# Shaping a minibinder against human C11orf68

A protein surface that mixes arginines and carboxylates with leucines and valines, as this site on human UPF0696 protein C11orf68 does, poses an awkward chemical problem. A partner gains by covering nonpolar groups, but it pays for every charge that it takes out of water and leaves unpaired.

The target sequence was: EDGFTAEHLAAEAMAADMDPWLVFDARTTPATELDAWLAKYPPSQVTRYGDPGSPNSEPVGWIAVYGQGYSPNSGDVQGLQAAWEALQTSGRPITPGTLRQLAITHHVLSGKWLMHLAPGFKLDHAWAGIARAVVEGQLQVAKVSPRAKEGGRQVICVYTDDFTDRLGVLEADSAIRAAGIKCLLTYKPDVYTYLGIYRANRWHLCPTLYESRFQLGGSARGSRVLDRANNVELT

The starting minibinder, 80 residues long, was: SETIEVTVTEETSPEEVAEEIVKALEEGAEKVRLTAYGPRALERALEAIIIVAKRLGYRITVTIEKEDGKTIYTISLEKE

Co-folded model of the target and the binder:
């Protein structure tokens, strides 16, 4: 799950960004319409390219829900990419701290909790729980991949606005767990995505910053969270 | 149990705080609480925690709480 699959899915996710998205936007759509929208567009049945018999006739790159507090701000991505290129030719060491500082300097602070589920009821139920948490304000924005023609696992991405705010990242993990999600979660800052840094990279960086494992009867957060870069358990 | 409290500001040396934490844990403290206000102080507290984790060479547990606008980090040794 963590190695080759994540990199393959990342490449396909980049291609999907260019196609239309199916969006429920709580900023402009009443919350009472959410259940009907979820029933019309279950992610296990929405097809990537609009297959016959699916609810969509056109390609769909992503299915997304925007919360009422969602404010799009990607930061200075162009400046980030330029500084990254300059850094690579500078001879300076490239470390996780380097990436963190670049992200801070250029205000590219968003990140996401990721979960991978097979198509079917479990995926659709998990997505519905996440979508409701977004509309109710416990989460800010989430997206889920549509069903690929070949099948395979789909991904739900739950965004946070600042990966350096550990409390905020942990609060999002707790909200995901409160929605009944028990699978493994991994957290990736968007800075790694914008710079094209995947698990197999020449700097040996780990783009997965945190792992969250469901923990019955454990910590107050309902999960056991590991900081992968620093080998520190956050509870 | 014995809890040692440390207040971290934006002017605090993370290296000096980390030395204080390691010394306290070696002397038998069971928990160390770091209190920080604001993003710069939080960054310094985080740096100190990372130094402690690398220095001790084993997993430590960090509990993170928010209270009255401040963030509290509680560092505990991993128990057998």

All structures and binding outcomes here were computed, and none was measured. Each step applied changes to the best design so far, called the reference.

## Step 1

Pro39→Arg/Arg40→Glu/Ile50→Val probably made no difference to binding. The starting design had no reliable placement on the target, and neither did this variant of its second helix. There were no trustworthy contacts to compare, and the start remained the reference.

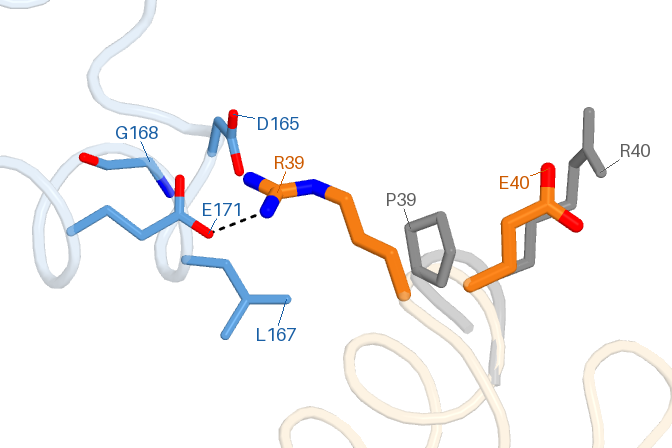
Pro39→Arg/Arg40→Glu near target Asp165, Leu167 and Glu171, with the old binder laid onto the new pose, old side chains gray, new ones orange and target residues blue. The close-ups each come from a single predicted structure, whose polar contacts are dashed; the description keeps to bonds found in a majority of the models.

## Step 2

With Arg59→Leu/Thr61→His/Lys66→Glu, the binder likely ranked as poorly as the reference. These changes to its third strand and the preceding loop still gave no convincing complex, and they were dropped.

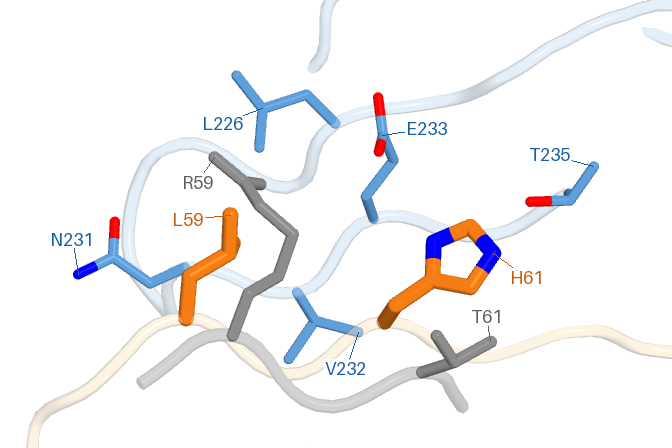
Arg59→Leu/Thr61→His beside target Leu226, Asn231, Val232, Glu233 and Thr235.

## Step 3

Taken as a set, Pro39→Arg/Arg40→Glu/Leu42→Ile appeared to favor predicted binding, and it became the reference. The binder now docked in a defined way. From its second helix, Arg39 formed a salt bridge with target Asp162 and a hydrogen bond to target Thr164, neither of which a proline side chain could offer. Binder Glu40 and Ile42 made no lasting contact.

The changes at 39 and 40 had not sufficed in step 1, so gaining Ile42 or keeping Ile50 presumably mattered too, perhaps by affecting how the helix sat.

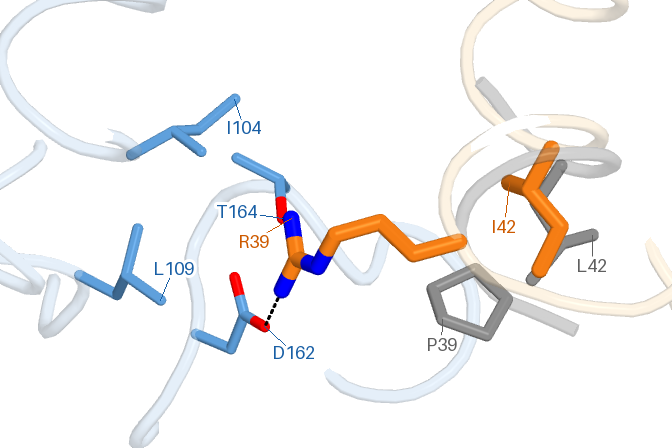
Pro39→Arg/Leu42→Ile with target Ile104, Leu109, Asp162 and Thr164.

## Step 4

In the Ile60→Phe/Val62→Ile variant, the binder's predicted hold on the target was weaker, and the pair was discarded. In the reference, both third-strand residues lay against target Val232 and made main-chain hydrogen bonds to Glu233, with Val62 also bonding to target Thr235. Afterward the binder had no dependable placement. Strand pairing needs a close approach, which the extra bulk may have prevented, although neither change was tested alone.

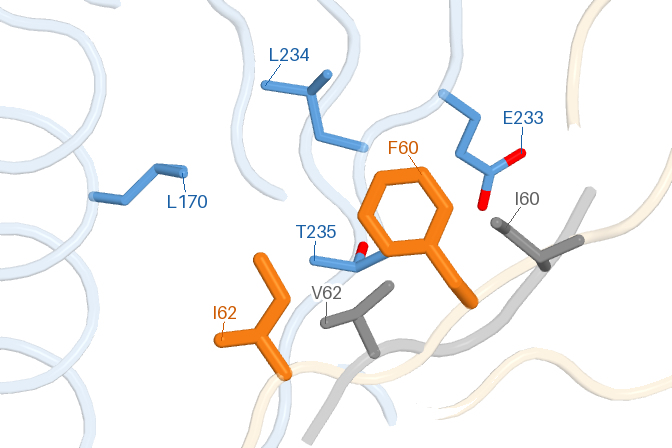
Ile60→Phe/Val62→Ile near target Leu170, Glu233, Leu234 and Thr235, with the old binder superposed on the new pose.

## Step 5

The modeling suggested that Glu47→Tyr/Arg59→Thr loosened binding, so the reference stood. Binder Arg59 had rested on target Leu226 and Asn231 and hydrogen-bonded to the latter, while Glu47 in the second helix had no regular partner. The variant lost its defined docking. Threonine may have been too short to replace those loop contacts, but the tyrosine could equally have been responsible.

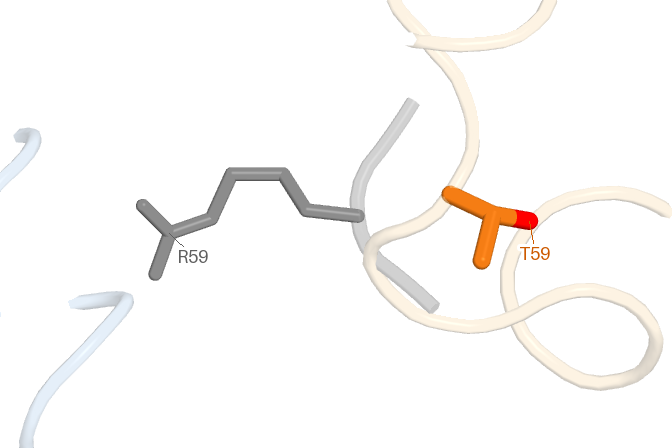
Arg59→Thr, with the old binder laid onto the new pose and no target residue near enough to draw.

## Step 6

Leu46→Trp/Val52→Ala/Arg59→Lys/Glu78→Lys probably improved binding, by a large predicted margin, and all were carried forward. In the binder's second helix, Leu46 had touched only target Arg166, whereas tryptophan also reached Asp227, Val232 and Leu234. A broad indole suits such a spot, since it can lie against both arginine and aliphatic side chains.

Binder Lys78 gained a salt bridge to target Glu233, and position 52 stayed out of contact. Lys59 gave up the arginine's contacts, and binder Ile60 lost its hold on target Val232 and Glu233. Binder Glu43 now met target Arg100, while Arg39 settled against target Ile104, close to the like charge of Arg100. Tryptophan seemed the likeliest source of the gain, but it was never isolated.

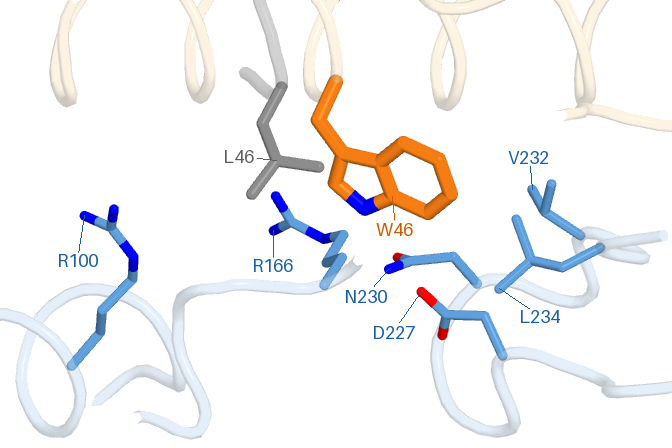
Leu46→Trp among target Arg100, Arg166, Asp227, Asn230, Val232 and Leu234.

## Step 7

With Ile51→Trp/Lys59→Arg/Lys78→Glu, the design likely ranked above the reference in predicted binding, and replaced it. The restored Arg59 regained target Leu226 and Asn231, though near the positive charge of Arg224. Binder Glu78 bridged to that same Arg224, plausibly easing the repulsion, but now faced its former partner Glu233 as a like charge. Position 51 had no persistent contact before or after.

Elsewhere, binder Glu47 paired with target Arg100, Glu43 shifted its packing toward target Thr164, and Ile60 made a backbone hydrogen bond with target Asn231. Trp46 lost touch with target Asp227. The benefit may have come from this general resettling.

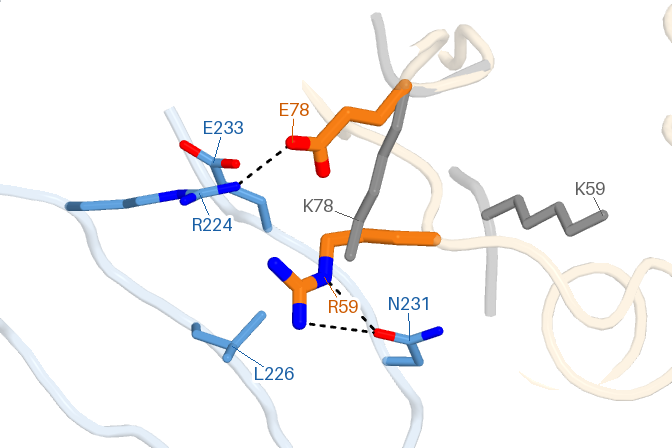
Lys59→Arg/Lys78→Glu near target Arg224, Leu226, Asn231 and Glu233, with the old binder superposed on the new pose.

## Step 8

Taken together, Ile50→Met/Lys66→Arg appeared neutral for predicted binding and was not kept. Methionine lay against target Asn230 as isoleucine had. In the binder's third strand, Lys66 had only grazed target Leu167, whereas arginine leaned on it and formed a salt bridge with Asp165. Meanwhile binder Glu43 lost target Thr164 and binder Ile64 lost target Leu234, which may have canceled any benefit.

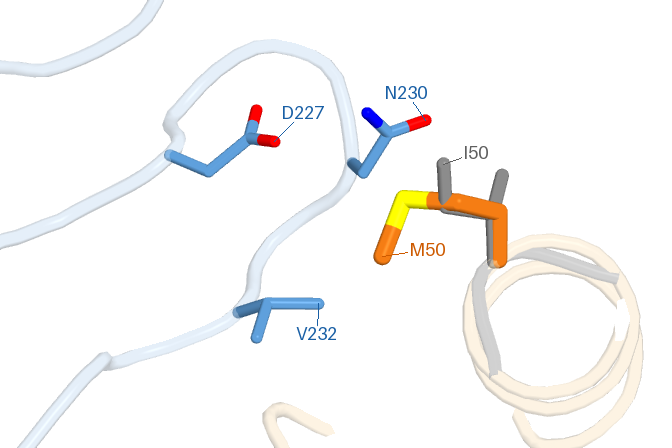
Ile50→Met beside target Asp227, Asn230 and Val232.

## Step 9

In the Glu43→Tyr variant, the binder's computed hold was far weaker, and the change was rejected. From the second helix, Glu43 had bridged target Arg100 and Arg166 while touching Thr164. Tyrosine merely lay against Arg100. Binder Glu47 also lost its salt bridge, Ile60 its backbone bond to target Asn231, and Ile64 its contact with target Leu234.

New packing against target Val232, Thr235 and Leu167 did not compensate. As a lone change, this was good evidence that the space between the target arginines favors a carboxylate over a bulky neutral ring.

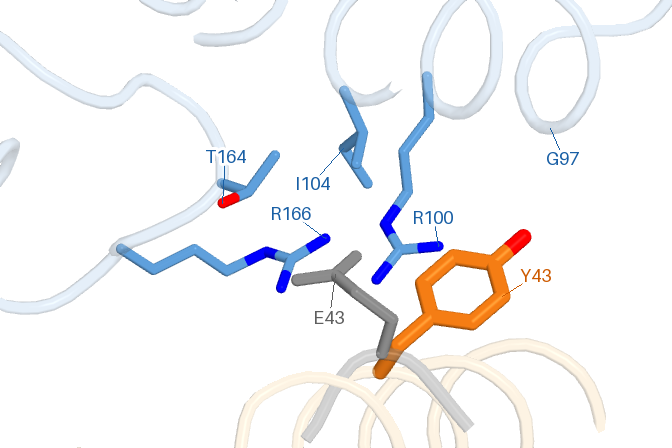
Glu43→Tyr among target Arg100, Ile104, Thr164 and Arg166.

## Step 10

The modeled complex suggested that Glu26→Lys/Thr61→Ile/Lys66→Arg tightened binding, and this became the reference. Binder Thr61 had only brushed target Glu233 and Thr235, while isoleucine sat against Glu233. Arg66 again engaged target Asp165 and Leu167, now without the losses seen in step 8. Position 26, in the binder's first helix, stayed off the interface.

Because Arg66 had brought no net gain alongside Met50, its salt bridge was not a sufficient explanation. Better strand packing or the altered overall charge may have contributed.

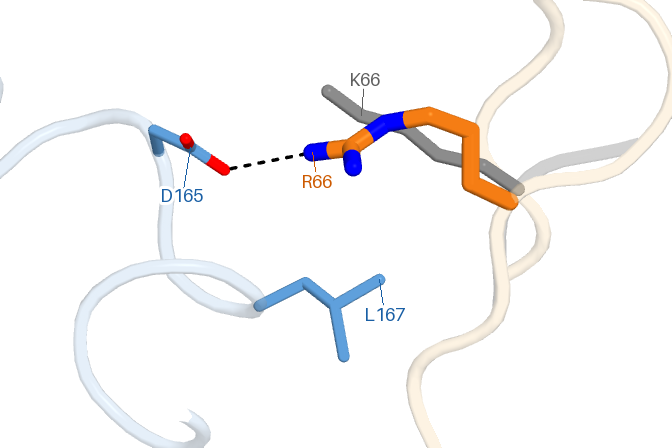
Lys66→Arg beside target Asp165 and Leu167.

## Step 11

Tyr58→His/Thr63→Val probably made no difference to modeled binding and was left behind. Either ring at binder loop position 58 only skimmed target Asn231. Valine removed the hydrogen bond from binder Thr63 to target Thr235, suggesting that this bond was worth little, as is common where water can substitute.

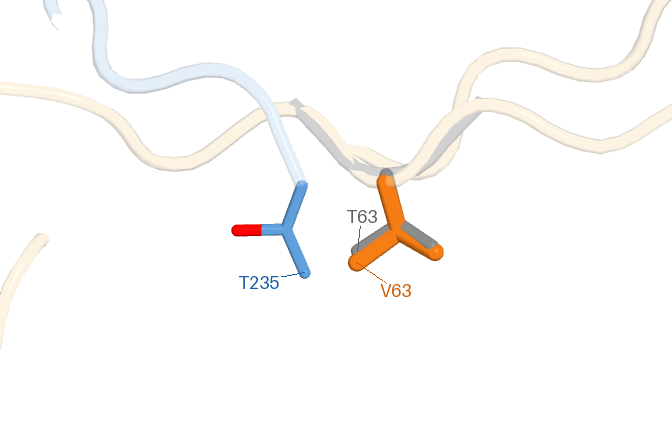
Thr63→Val next to target Thr235.

## Step 12

With Ile50→Ser/Arg59→Leu, the binder likely ranked alongside the reference, which was retained. Serine gave up most of the contact with target Asn230. Leucine lay on target Asn231 and Val232, losing arginine's hydrogen bond and its contact with Leu226 but escaping the repulsion from Arg224. Binder Tyr58 gained a backbone hydrogen bond to target Asn231, while Ile64 left target Leu167. These trades apparently balanced.

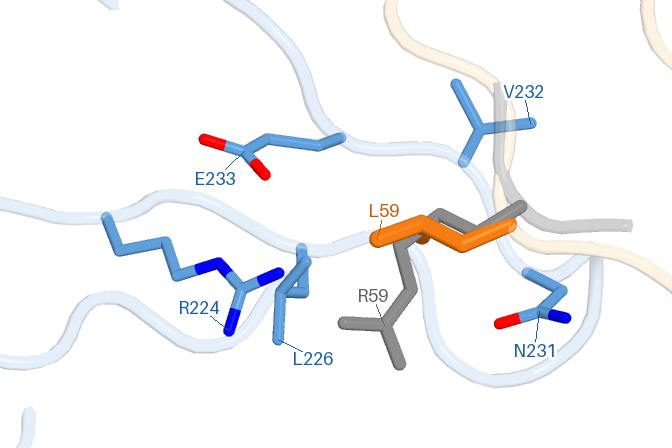
Arg59→Leu among target Arg224, Leu226, Asn231, Val232 and Glu233.

## Step 13

Taken on its own, Lys54→His appeared neutral for predicted binding and was not adopted. The lysine, in the binder's second helix, had no stable partner, whereas histidine hydrogen-bonded to target Asn230. The new bond perhaps only repaid the cost of displacing water.

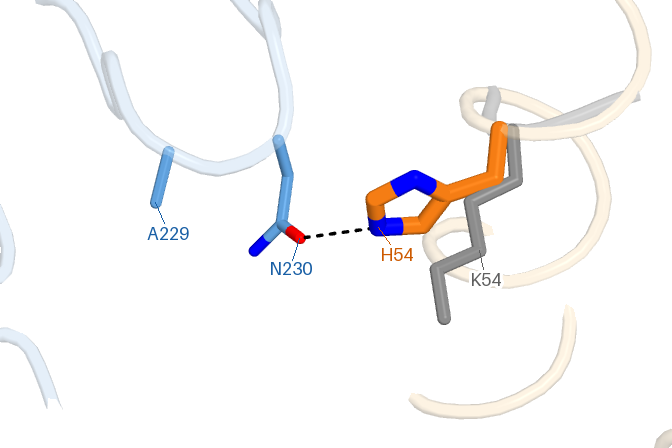
Lys54→His near target Ala229 and Asn230.

## Step 14

In the Ile61→Val variant, the binder's predicted hold was essentially unchanged, and Ile61 stayed. Valine still rested on target Glu233, so the smaller branched side chain seemed adequate. Binder Glu43 slipped off target Ile104 at no evident cost.

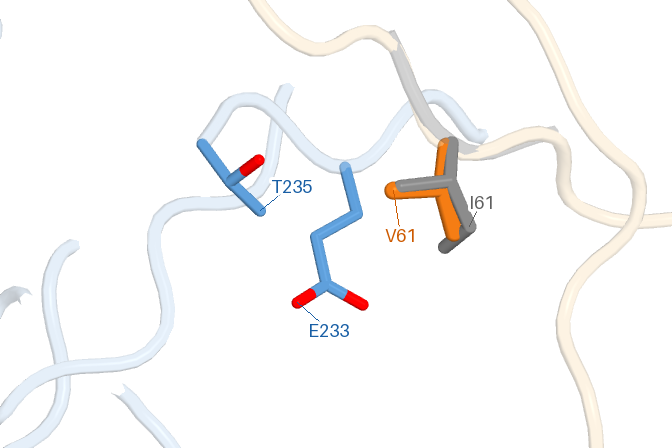
Ile61→Val beside target Glu233 and Thr235.

## Step 15

The modeled complex suggested that Glu20→Arg/Tyr58→His/Ile61→Val did not alter binding, and the reference was kept. Binder His58 and Val61 behaved as they had earlier. Position 20, in the first helix, did not engage the target with either charge.

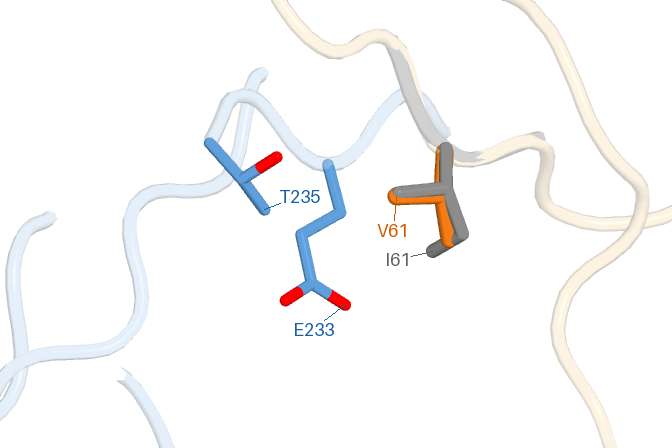
Ile61→Val with target Glu233 and Thr235.

## What this target wants from a binder

The best design came from step 10 and ranked far above the start, with a confidently predicted interface. It carried Glu26→Lys/Pro39→Arg/Arg40→Glu/Leu42→Ile/Leu46→Trp/Ile51→Trp/Val52→Ala/Thr61→Ile/Lys66→Arg.

Its sequence was: SETIEVTVTEETSPEEVAEEIVKALKEGAEKVRLTAYGREAIERAWEAIIWAAKRLGYRIIVTIEREDGKTIYTISLEKE

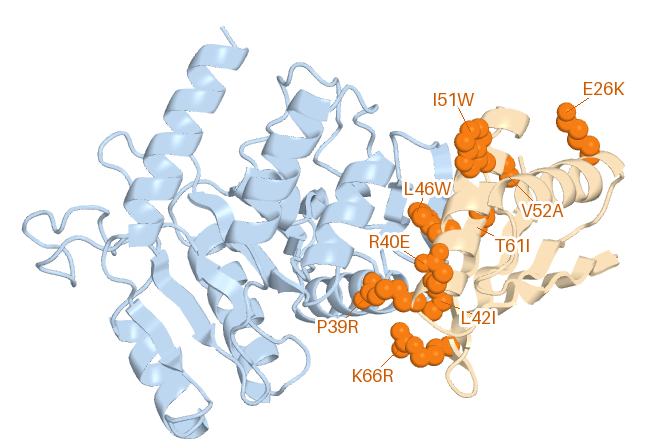
The final complex, with the target pale blue, the binder pale orange and side chains that differ from the start as orange spheres.

The predictions favored a binder helix that answered the target's charges. The clearest case was Glu43 between target Arg100 and Arg166, supported by Glu47 facing Arg100 and Arg39 facing target Asp162. The best designs also placed a large aromatic at binder position 46, against target Arg166 and Leu234.

They also favored a binder strand, residues 60 to 64, paired backbone to backbone with target Asn231, Glu233 and Thr235. Its branched aliphatic side chains supplied the packing: Ile60 and Val62 on target Val232, isoleucine or valine at 61 on Glu233, and Ile64 on target Arg166, Leu167 and Leu170. At the edges, binder Arg66 and Glu78 met target Asp165 and Arg224, and binder Tyr73 hydrogen-bonded to target Arg166.

Binder positions 50, 54, 58 and 63 tolerated substitution, and 59 accepted leucine. The predictions argued against replacing the carboxylate at 43 with an aromatic ring, enlarging 60 and 62 together, or combining Tyr47 with Thr59, and they gave no reward for an extra hydrogen bond from position 54.